# Reading antibody substitutions against a Fusobacterium META domain-containing protein

Target, a META domain-containing protein from Fusobacterium: MYKKIATFLAVGTLLVGCSSIGSGKNNIKNIEKQEFLLTNKYKDANITIAFEGDKVYGFSGVNRYFGGAKIDGDNIEVLNVASTMMAGPEDRMQAESGYIKLLNEADKIEVKNDSIILLTKDNEKLIFEKK

Starting antibody Fv, with heavy chain (HC) and light chain (LC) each numbered sequentially: VH: DVQLQESGPSLVKPSQTLSLTCSVTGDSVTSDLYSWIRKFPGNRLEYMGYVDYEGYASYNPSLKSRISITRDTSKNQYYLDLNSVTTEDTATYYCANDPFDYWGQGTLVTVSA VL: DIVLTQSPATLSVTPGNSVSLSCRASQSVNIFLHWYQQKSHESPRLLIKYASTSVSGIPSRFSGSGSGTDFTLSINSVETEDFGMYFCQQLFSGPFTFGGGTKLEIK

Co-folded model of the target and the binder:
């Protein structure tokens, strides 16, 4: 890998709270088919995420969603998110819209045993905890 | 790890209210959507409705004038009330979570004079 | 309401052979369709979620395909424990309706 790019954030720590062991490898297999709850935004909307192979899905506040996820190292690209067609309370629909927008903008992923962090290109964080 | 268990009467008279309880263990009734489904004689399944994590309920329009789904978060239970039952409401009643990966064992309710 | 039509109503098969079960929706449900197995005196068991996504603990001989209005559950090399009822359910729009079922029975 080109060392200057690796030095930029090469230790796999784009976010402050580094674990004591920053290996730079995300083990997606450890989180397969497990639901994680969004905790740092839209707390009252019960928003969740789960990964399975090249797929991402969950509950976004009113609707369920399903899409593709390409994960390569600490990079993620979310693709073609589809949602169900349910209506709900306006505050939950607003939370859902905000969440889906950020999910579609996800750029980096950090996977731990009990948490997932998505970072957008604009440095917005989505922090999920094991449900 | 999540378990659901239906309880309530097995026999209800026509015109009365059918009342069932679903007890949830291994998860909070406030962390998911929880549904009632019934299976008629002849293997036809009907989705009845759900209660969500804030207590908002949504119902199958075919039942809307007769159905109520509520919960008690302190007991970790949710409930089905079906008013004005007839013999056509005889069915096995299931509680289930969303997205339906956990189901109760089901309870047969017979509506008969 | 979205109507799900399952065919055939009954499917007779010799163990070891493969089968396909059809579910057709009256309007698009995208990929928001689940498949269930229900054996006598048991609760429904989720087999496939979101049209084609596998479920933990379900044998790999079960697979799903389709999107929009046409969906297929495939069972490769049917085993004796696979006989029973199979239902599809849409979760795209409320009420979350079920198909009428396909009975899989020994030939």
């Amino acid at each position: 890998m080109y060392k200057k790019i690796a030095t930029f954030l090469a230790v796999g720590t784009l976010l402050v709270g580094c674990s004591s062991i920053g290996s730079g490898k995300n083990n997606i297999k450890n989180i397969e088919k497990q639901e994680f709850l969004l905790t740092n935004k839209y707390k009252d909307a019960n928003i969740t995420i789960a990964f399975e192979g090249d797929k991402v899905y969950g509950f976004s506040g009113v609707n369920r969603y399903f899409g593709g996820a390409k994960i390569d190292g600490d990079n993620i690209e979310v693709l073609n998110v589809a949602s169900t067609m349910m209506a709900g309370p306006e505050d939950r629909m607003q939370a859902e819209s905000g969440y889906i927008k950020l999910l579609n903008e996800a750029d980096k992923i950090e996977v731990k045993n009990d948490s997932i962090i998505l970072l957008t290109k604009d440095n917005e964080k989505l922090i999920f905890e094991k449900k | 790890d999540v378990q659901l268990q239906e309880s309530g009467p097995s026999l209800v008279k026509p015109s009365q209210t059918l009342s069932l309880t679903c007890s949830v263990t291994g998860d909070s009734v406030t962390s998911d959507l929880y549904s009632w489904i019934r299976k008629f004689p002849g293997n036809r399944l009907e989705y009845m409705g759900y209660v969500d994590y804030e207590g908002y309920a949504s119902y199958n329009p075919s039942l809307k004038s007769r159905i109520s789904i509520t919960r008690d978060t302190s007991k970790n239970q949710y409930y089905l009330d079906l008013n004005s039952v007839t013999t056509e409401d005889t069915a096995t009643y299931y509680c289930a979570n969303d997205p339906f990966d956990y189901w109760g064992q089901g309870t047969l309710v017979t509506v008969s004079a | 309401d979205i109507v799900l039509t399952q065919s055939p109503a009954t499917l007779s098969v010799t163990p070891g052979n493969s089968v396909s079960l059809s579910c057709r929706a009256s309007q698009s449900v995208n990929i928001f369709l689940h498949w269930y197995q229900q054996k006598s005196h048991e609760s429904p068991r989720l087999l496939i979620k979101y049209a084609s996504t596998s479920v933990s603990g379900i044998p790999s001989r079960f697979s799903g395909s389709g999107s929009g209005t046409d969906f297929t559950l495939s069972i490769n090399s049917v085993e004796t424990e696979d006989f029973g009822m199979y239902f599809c359910q849409q979760l795209f729009s409320g009420p979350f309706t079920f198909g009428g079922g396909t009975k899989l029975e020994i030939k």

Every structure and binding effect described here was a computational prediction, not a measurement.

## The HC loops and the contacts around them

Trial 1 combined HC Y53F and HC E54Q, and the variant's interface was predicted to bind better. HC Tyr53 had hydrogen-bonded to the target's Arg92 and the backbone of Ala45 and Gly61. Phenylalanine, lacking the hydroxyl, lost those bonds but still lay against Ala45, Asn46, Phe59 and Arg92. HC Gln54 exchanged a salt bridge with Arg92 for a hydrogen bond to the target's Asp44 backbone. Burying polar groups costs them their water, so the old bonds may have earned little, though the two effects could not be separated. This variant became the parent, the design on which further trials were built.

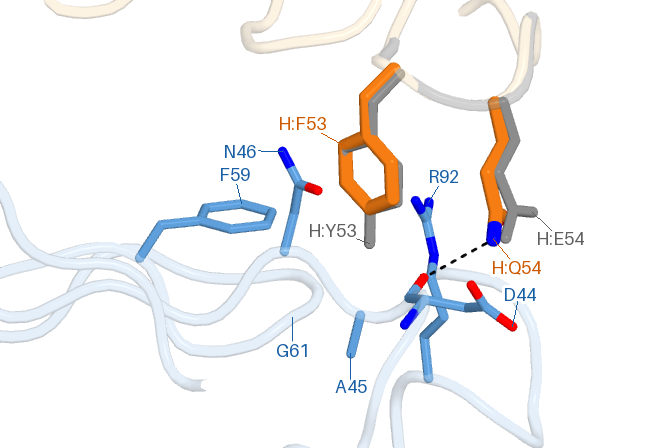
HC Y53F and E54Q near target Asp44, Ala45, Phe59 and Arg92, with old side chains gray, new ones orange and target residues blue. In every panel, a dashed line is a polar contact in that particular model; only those that persist from model to model count as bonds in the text.

Following HC L33R and LC F96I in trial 2, the antibody was predicted to bind much more strongly. HC Arg33 kept leucine's contact with the target's Phe59 and added a hydrogen bond to the Val62 backbone, despite approaching the like charge of Arg64. Arginine's long stem can cover a ring while its tip reaches a carbonyl, which may have helped. LC Ile96 only grazed the target's Met86, where phenylalanine had packed. Neither substitution was tested alone, and both were carried forward.

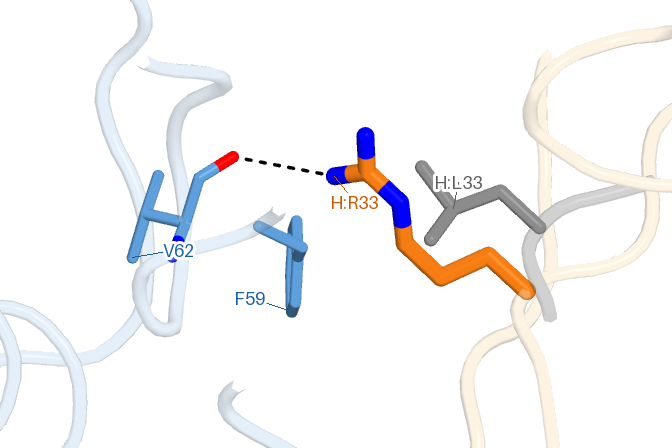
HC L33R beside target Phe59 and Val62.

Trial 3 introduced HC R33W and LC S54K; judged against the parent, the modelled hold on the target was looser. HC Trp33 still met the target's Phe59 but made no bond to Val62. LC Ser54 had hydrogen-bonded to the target's Lys33 and Glu52, whereas lysine hardly reached either. Either loss could have mattered, and the pair was dropped.

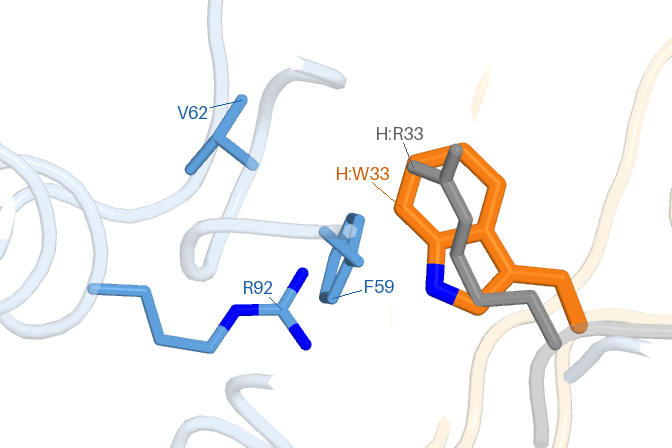
HC R33W with target Phe59, Val62 and Arg92.

In trial 4, HC S58D was predicted to preserve roughly the parent's affinity. Neither serine nor aspartate touched the target consistently, so the added charge presumably had no partner. The parent stayed.

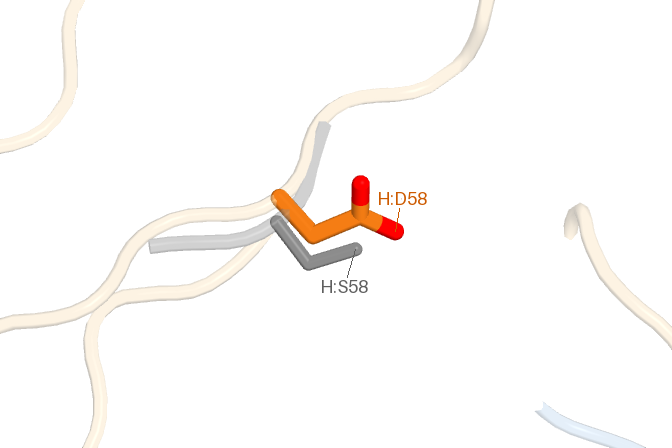
HC S58D, with no target residue near enough to draw.

## The target's Phe66, Met85 and flanking sites

For the LC I31A and LC F32Q variant of trial 5, computed binding was far worse. LC Ile31 had rested on the target's Phe66, while LC Phe32 had spanned Tyr65, Phe66, Ala82, Ser83 and Thr84. Alanine made no lasting contact, and glutamine retained only Phe66. The antibody also shifted on the target, and HC Phe53 left Ala45 and Arg92. These hydrophobic LC side chains probably helped seat the whole Fv, and both were retained.

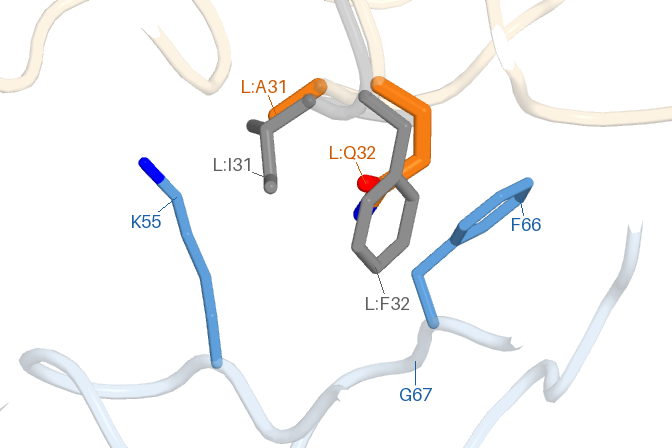
LC I31A and F32Q near target Lys55, Phe66 and Gly67, with the parent superposed on the variant.

After LC F92Y in trial 6, the antibody was expected to bind about as strongly as before. Both rings lay against the target's Thr84 and Met85, and the backbone hydrogen bond to Met85 persisted. The extra hydroxyl found no evident partner, and the substitution was not adopted.

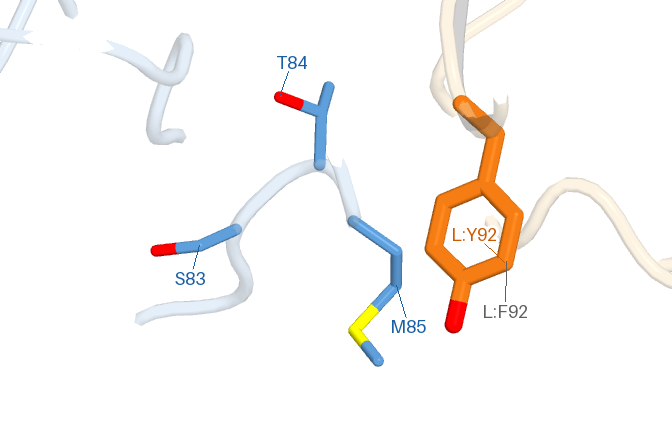
LC F92Y alongside target Ser83, Thr84 and Met85.

With HC Q54Y in trial 7, the predicted hold was neither clearly firmer nor looser than the parent's. Tyrosine leaned on the target's Asp44 instead of bonding to its backbone, while HC Phe53 lost touch with Ala45 and Arg92. The new packing may have offset those losses. Glutamine stayed.

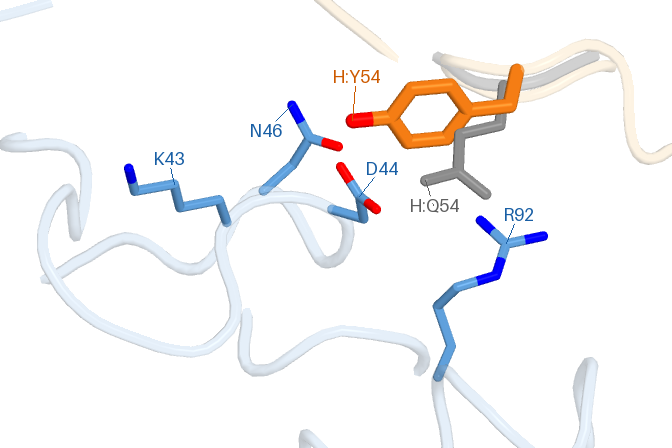
HC Q54Y among target Lys43, Asp44, Asn46 and Arg92.

Trial 8, HC P99L with LC G94A, was predicted to leave affinity essentially unchanged. HC Leu99 met the target's Arg64 as proline had, and LC Ala94, like glycine, only brushed Met86. The added carbon found no new partner, and neither substitution was kept.

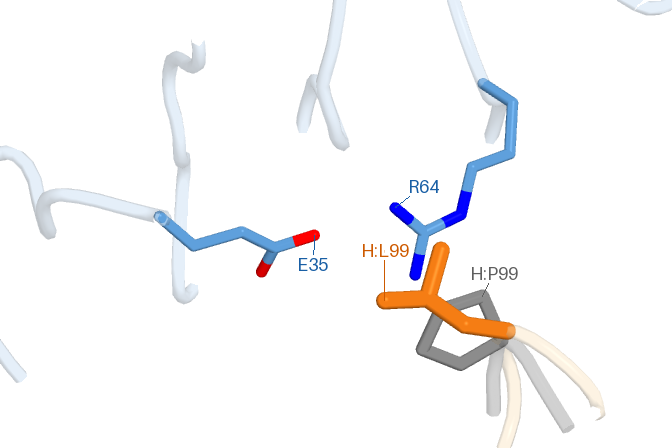
HC P99L near target Glu35 and Arg64.

For trial 9's LC I31V variant, the modelled interface bound better. Valine, a carbon shorter than isoleucine but similarly branched, still reached the target's Phe66, and neighboring LC Phe32 gained contact with Arg64. The trim may have let that ring settle without sacrificing the contact that alanine had lost. This variant became the parent.

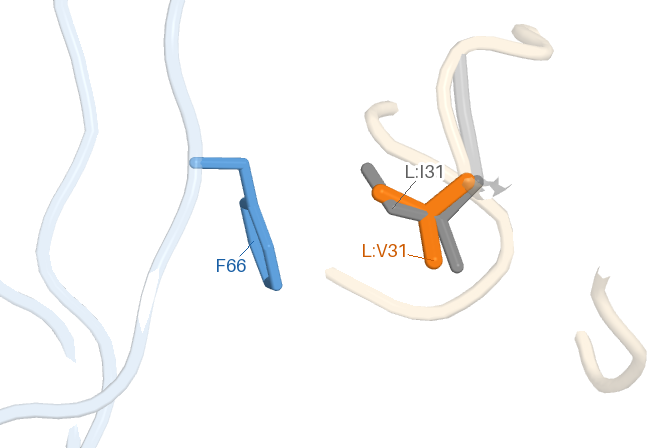
LC I31V beside target Phe66.

## CDR-L3 and the target's Met85 loop

Following HC P99M and LC F92Y in trial 10, predicted binding was about as strong as before. HC Met99 took over proline's contact with the target's Arg64, and LC Tyr92 preserved those with Thr84 and Met85. Elsewhere, backbone hydrogen bonds from HC Ser31 to target Asn46 and from HC Asp98 to Arg64 disappeared, as did LC Leu91's packing on Arg64, with no apparent net cost. The parent was retained.

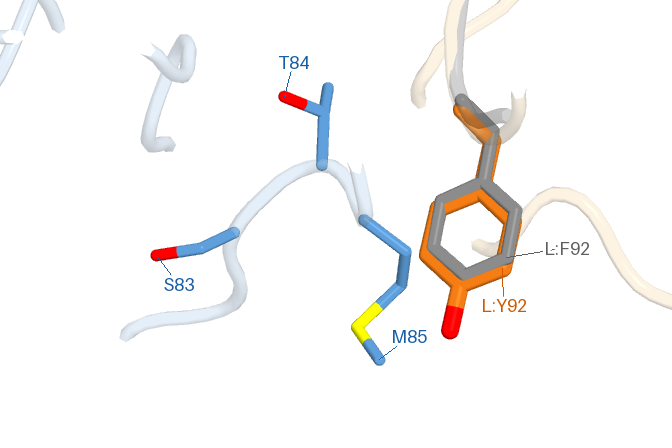
LC F92Y with target Ser83, Thr84 and Met85.

Trial 11 applied LC F92Y alone to this parent, and the computed hold was much the same. Packing on the target's Thr84 and Met85 survived, along with the bond between backbones, which needs no particular side chain. Phenylalanine stayed.

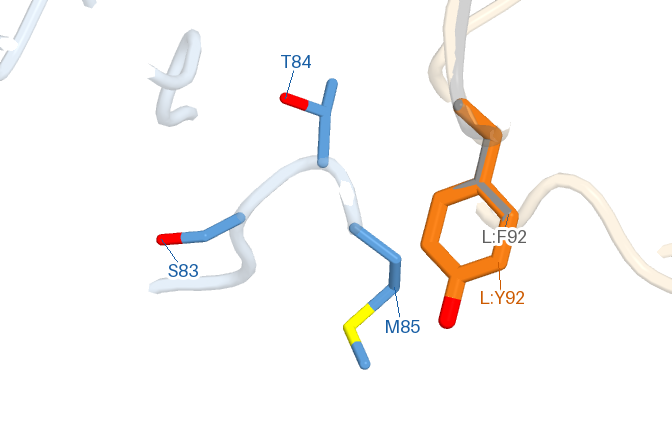
LC F92Y next to target Ser83, Thr84 and Met85.

In trial 12, LC F92Y with LC S93A was predicted to maintain affinity. Tyrosine behaved as before. LC Ser93 had only skimmed the target's Met85 and Met86, and alanine skimmed Met86, so the serine hydroxyl seemed dispensable. The pair was set aside.

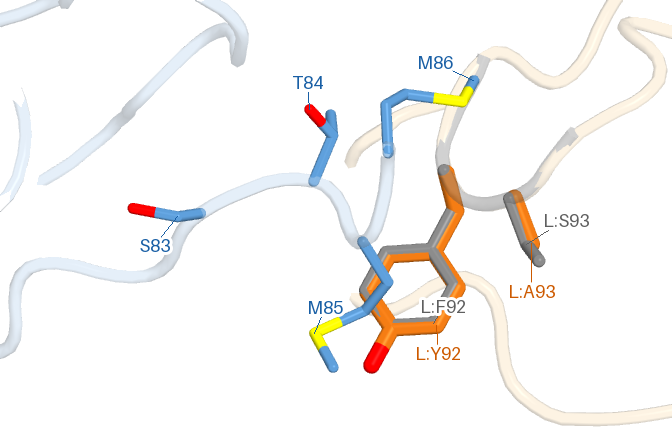
LC F92Y and S93A along target Ser83, Thr84, Met85 and Met86.

For HC V29I with LC F92Y in trial 13, the interface was expected to bind much like the parent's. HC position 29 had no persistent target contact with either side chain, and LC Tyr92 again reproduced phenylalanine's contacts. Neither was carried forward.

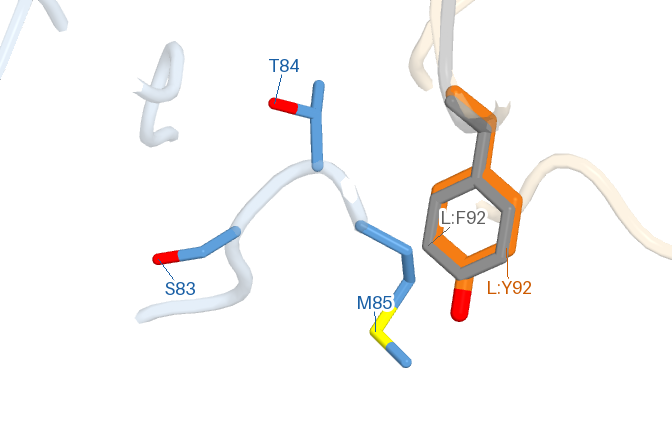
LC F92Y by target Ser83, Thr84 and Met85.

## The target's strands and the Asp44 helix

Following HC R33Y and LC K49Y in trial 14, the antibody was predicted to bind about as strongly as before. HC Tyr33 kept the contact with the target's Phe59 and hydrogen-bonded to Arg92 in place of Val62. LC Tyr49, like lysine, both touched and hydrogen-bonded to the target's Tyr57. One polar partner may have stood in for another at HC position 33, although contacts also changed elsewhere. The parent stayed.

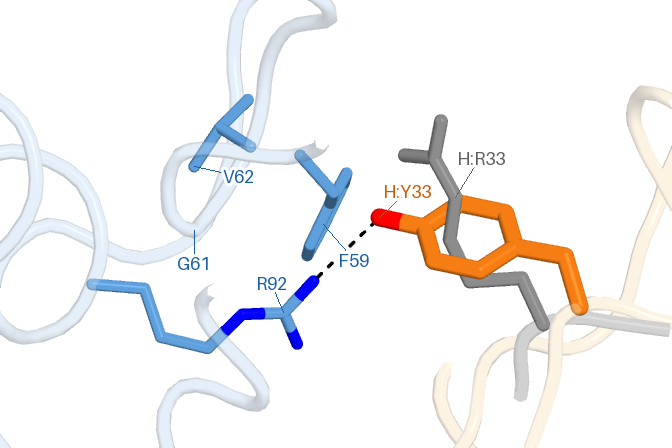
HC R33Y amid target Phe59, Gly61, Val62 and Arg92.

Trial 15 paired HC R33W with LC F32W, and the modelled hold was much looser than the parent's. HC Trp33 touched the target's Phe59 and Val62 but formed no hydrogen bond. LC Trp32 kept most of phenylalanine's contacts yet missed Ala82, while HC Asp98 and Pro99 lost their interactions with the target's Arg64. The bulkier rings may have disturbed the fit, but neither could be blamed alone. Both were discarded.

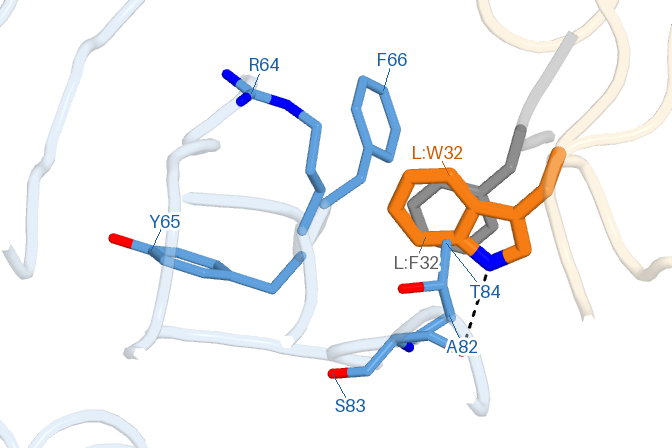
LC F32W with target Arg64, Tyr65, Phe66, Ala82, Ser83 and Thr84.

In trial 16, LC Y50M was predicted to reduce affinity. LC Tyr50 had bridged the target's Tyr57, Arg64 and Phe66, whereas methionine missed Tyr57. A broad, rigid ring probably covered these strand residues better than a flexible chain could, and tyrosine was kept.

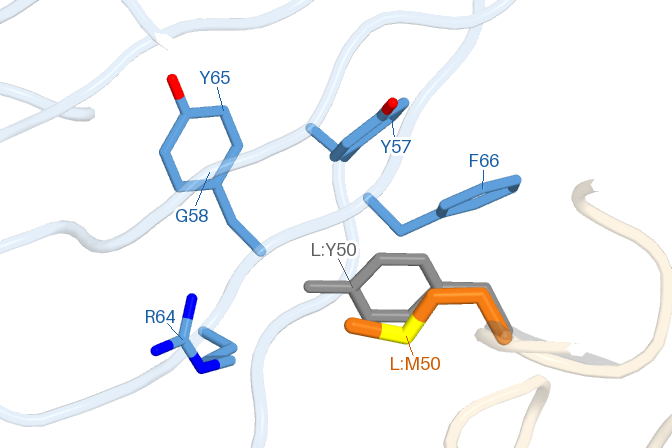
LC Y50M facing target Tyr57, Arg64 and Phe66.

For trial 17's HC S31Q and HC Q54W variant, computed binding was worse. HC Gln31 lost the backbone hydrogen bond to the target's Asn46 and only grazed Lys131. HC Trp54 kept glutamine's contacts and added packing on Asp44, but HC Phe53 left Ala45. Similar losses had been tolerated earlier, so the contacts did not explain this result well. The pair was not adopted.

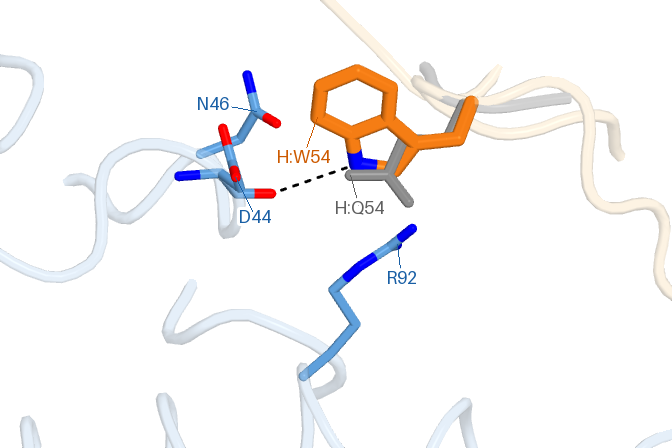
HC Q54W near target Asp44, Asn46 and Arg92, with the parent superposed on the variant.

## What this target wanted from a binder

The best design came from trial 9 and carried HC L33R, Y53F and E54Q with LC I31V and F96I. It was predicted to bind far better than the starting antibody, with a confidently modelled interface.

Final sequence: VH: DVQLQESGPSLVKPSQTLSLTCSVTGDSVTSDRYSWIRKFPGNRLEYMGYVDFQGYASYNPSLKSRISITRDTSKNQYYLDLNSVTTEDTATYYCANDPFDYWGQGTLVTVSA VL: DIVLTQSPATLSVTPGNSVSLSCRASQSVNVFLHWYQQKSHESPRLLIKYASTSVSGIPSRFSGSGSGTDFTLSINSVETEDFGMYFCQQLFSGPITFGGGTKLEIK

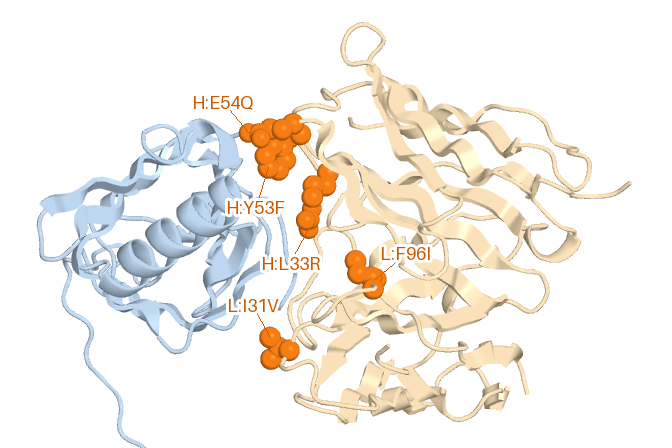
The whole final complex, with the target pale blue, the antibody pale orange and side chains differing from the start as orange spheres.

The predictions favored hydrophobic and aromatic cover over the target's Tyr57, Arg64 and Phe66: valine at LC 31, phenylalanine at LC 32 and tyrosine at LC 50. Against the target's Thr84 and Met85, LC 92 accepted phenylalanine or tyrosine.

Around the target's Phe59, they favored HC Phe53 and a side chain at HC 33 that could both pack and hydrogen-bond, namely arginine or perhaps tyrosine, though these preferences came from paired substitutions. HC 54 accepted neutral glutamine or tyrosine beside the target's Asp44. HC Asp52's salt bridge to target Arg92 and LC Ser54's bonds to target Lys33 and Glu52 were also part of the final interface, but their individual worth was not established.

The predictions argued against methionine at LC 50 and against stripping the hydrophobic LC 31 and 32 pair. Every variant that introduced tryptophan also fared worse, always alongside a second substitution. Changes at positions with little or no target contact offered no evident predicted gain.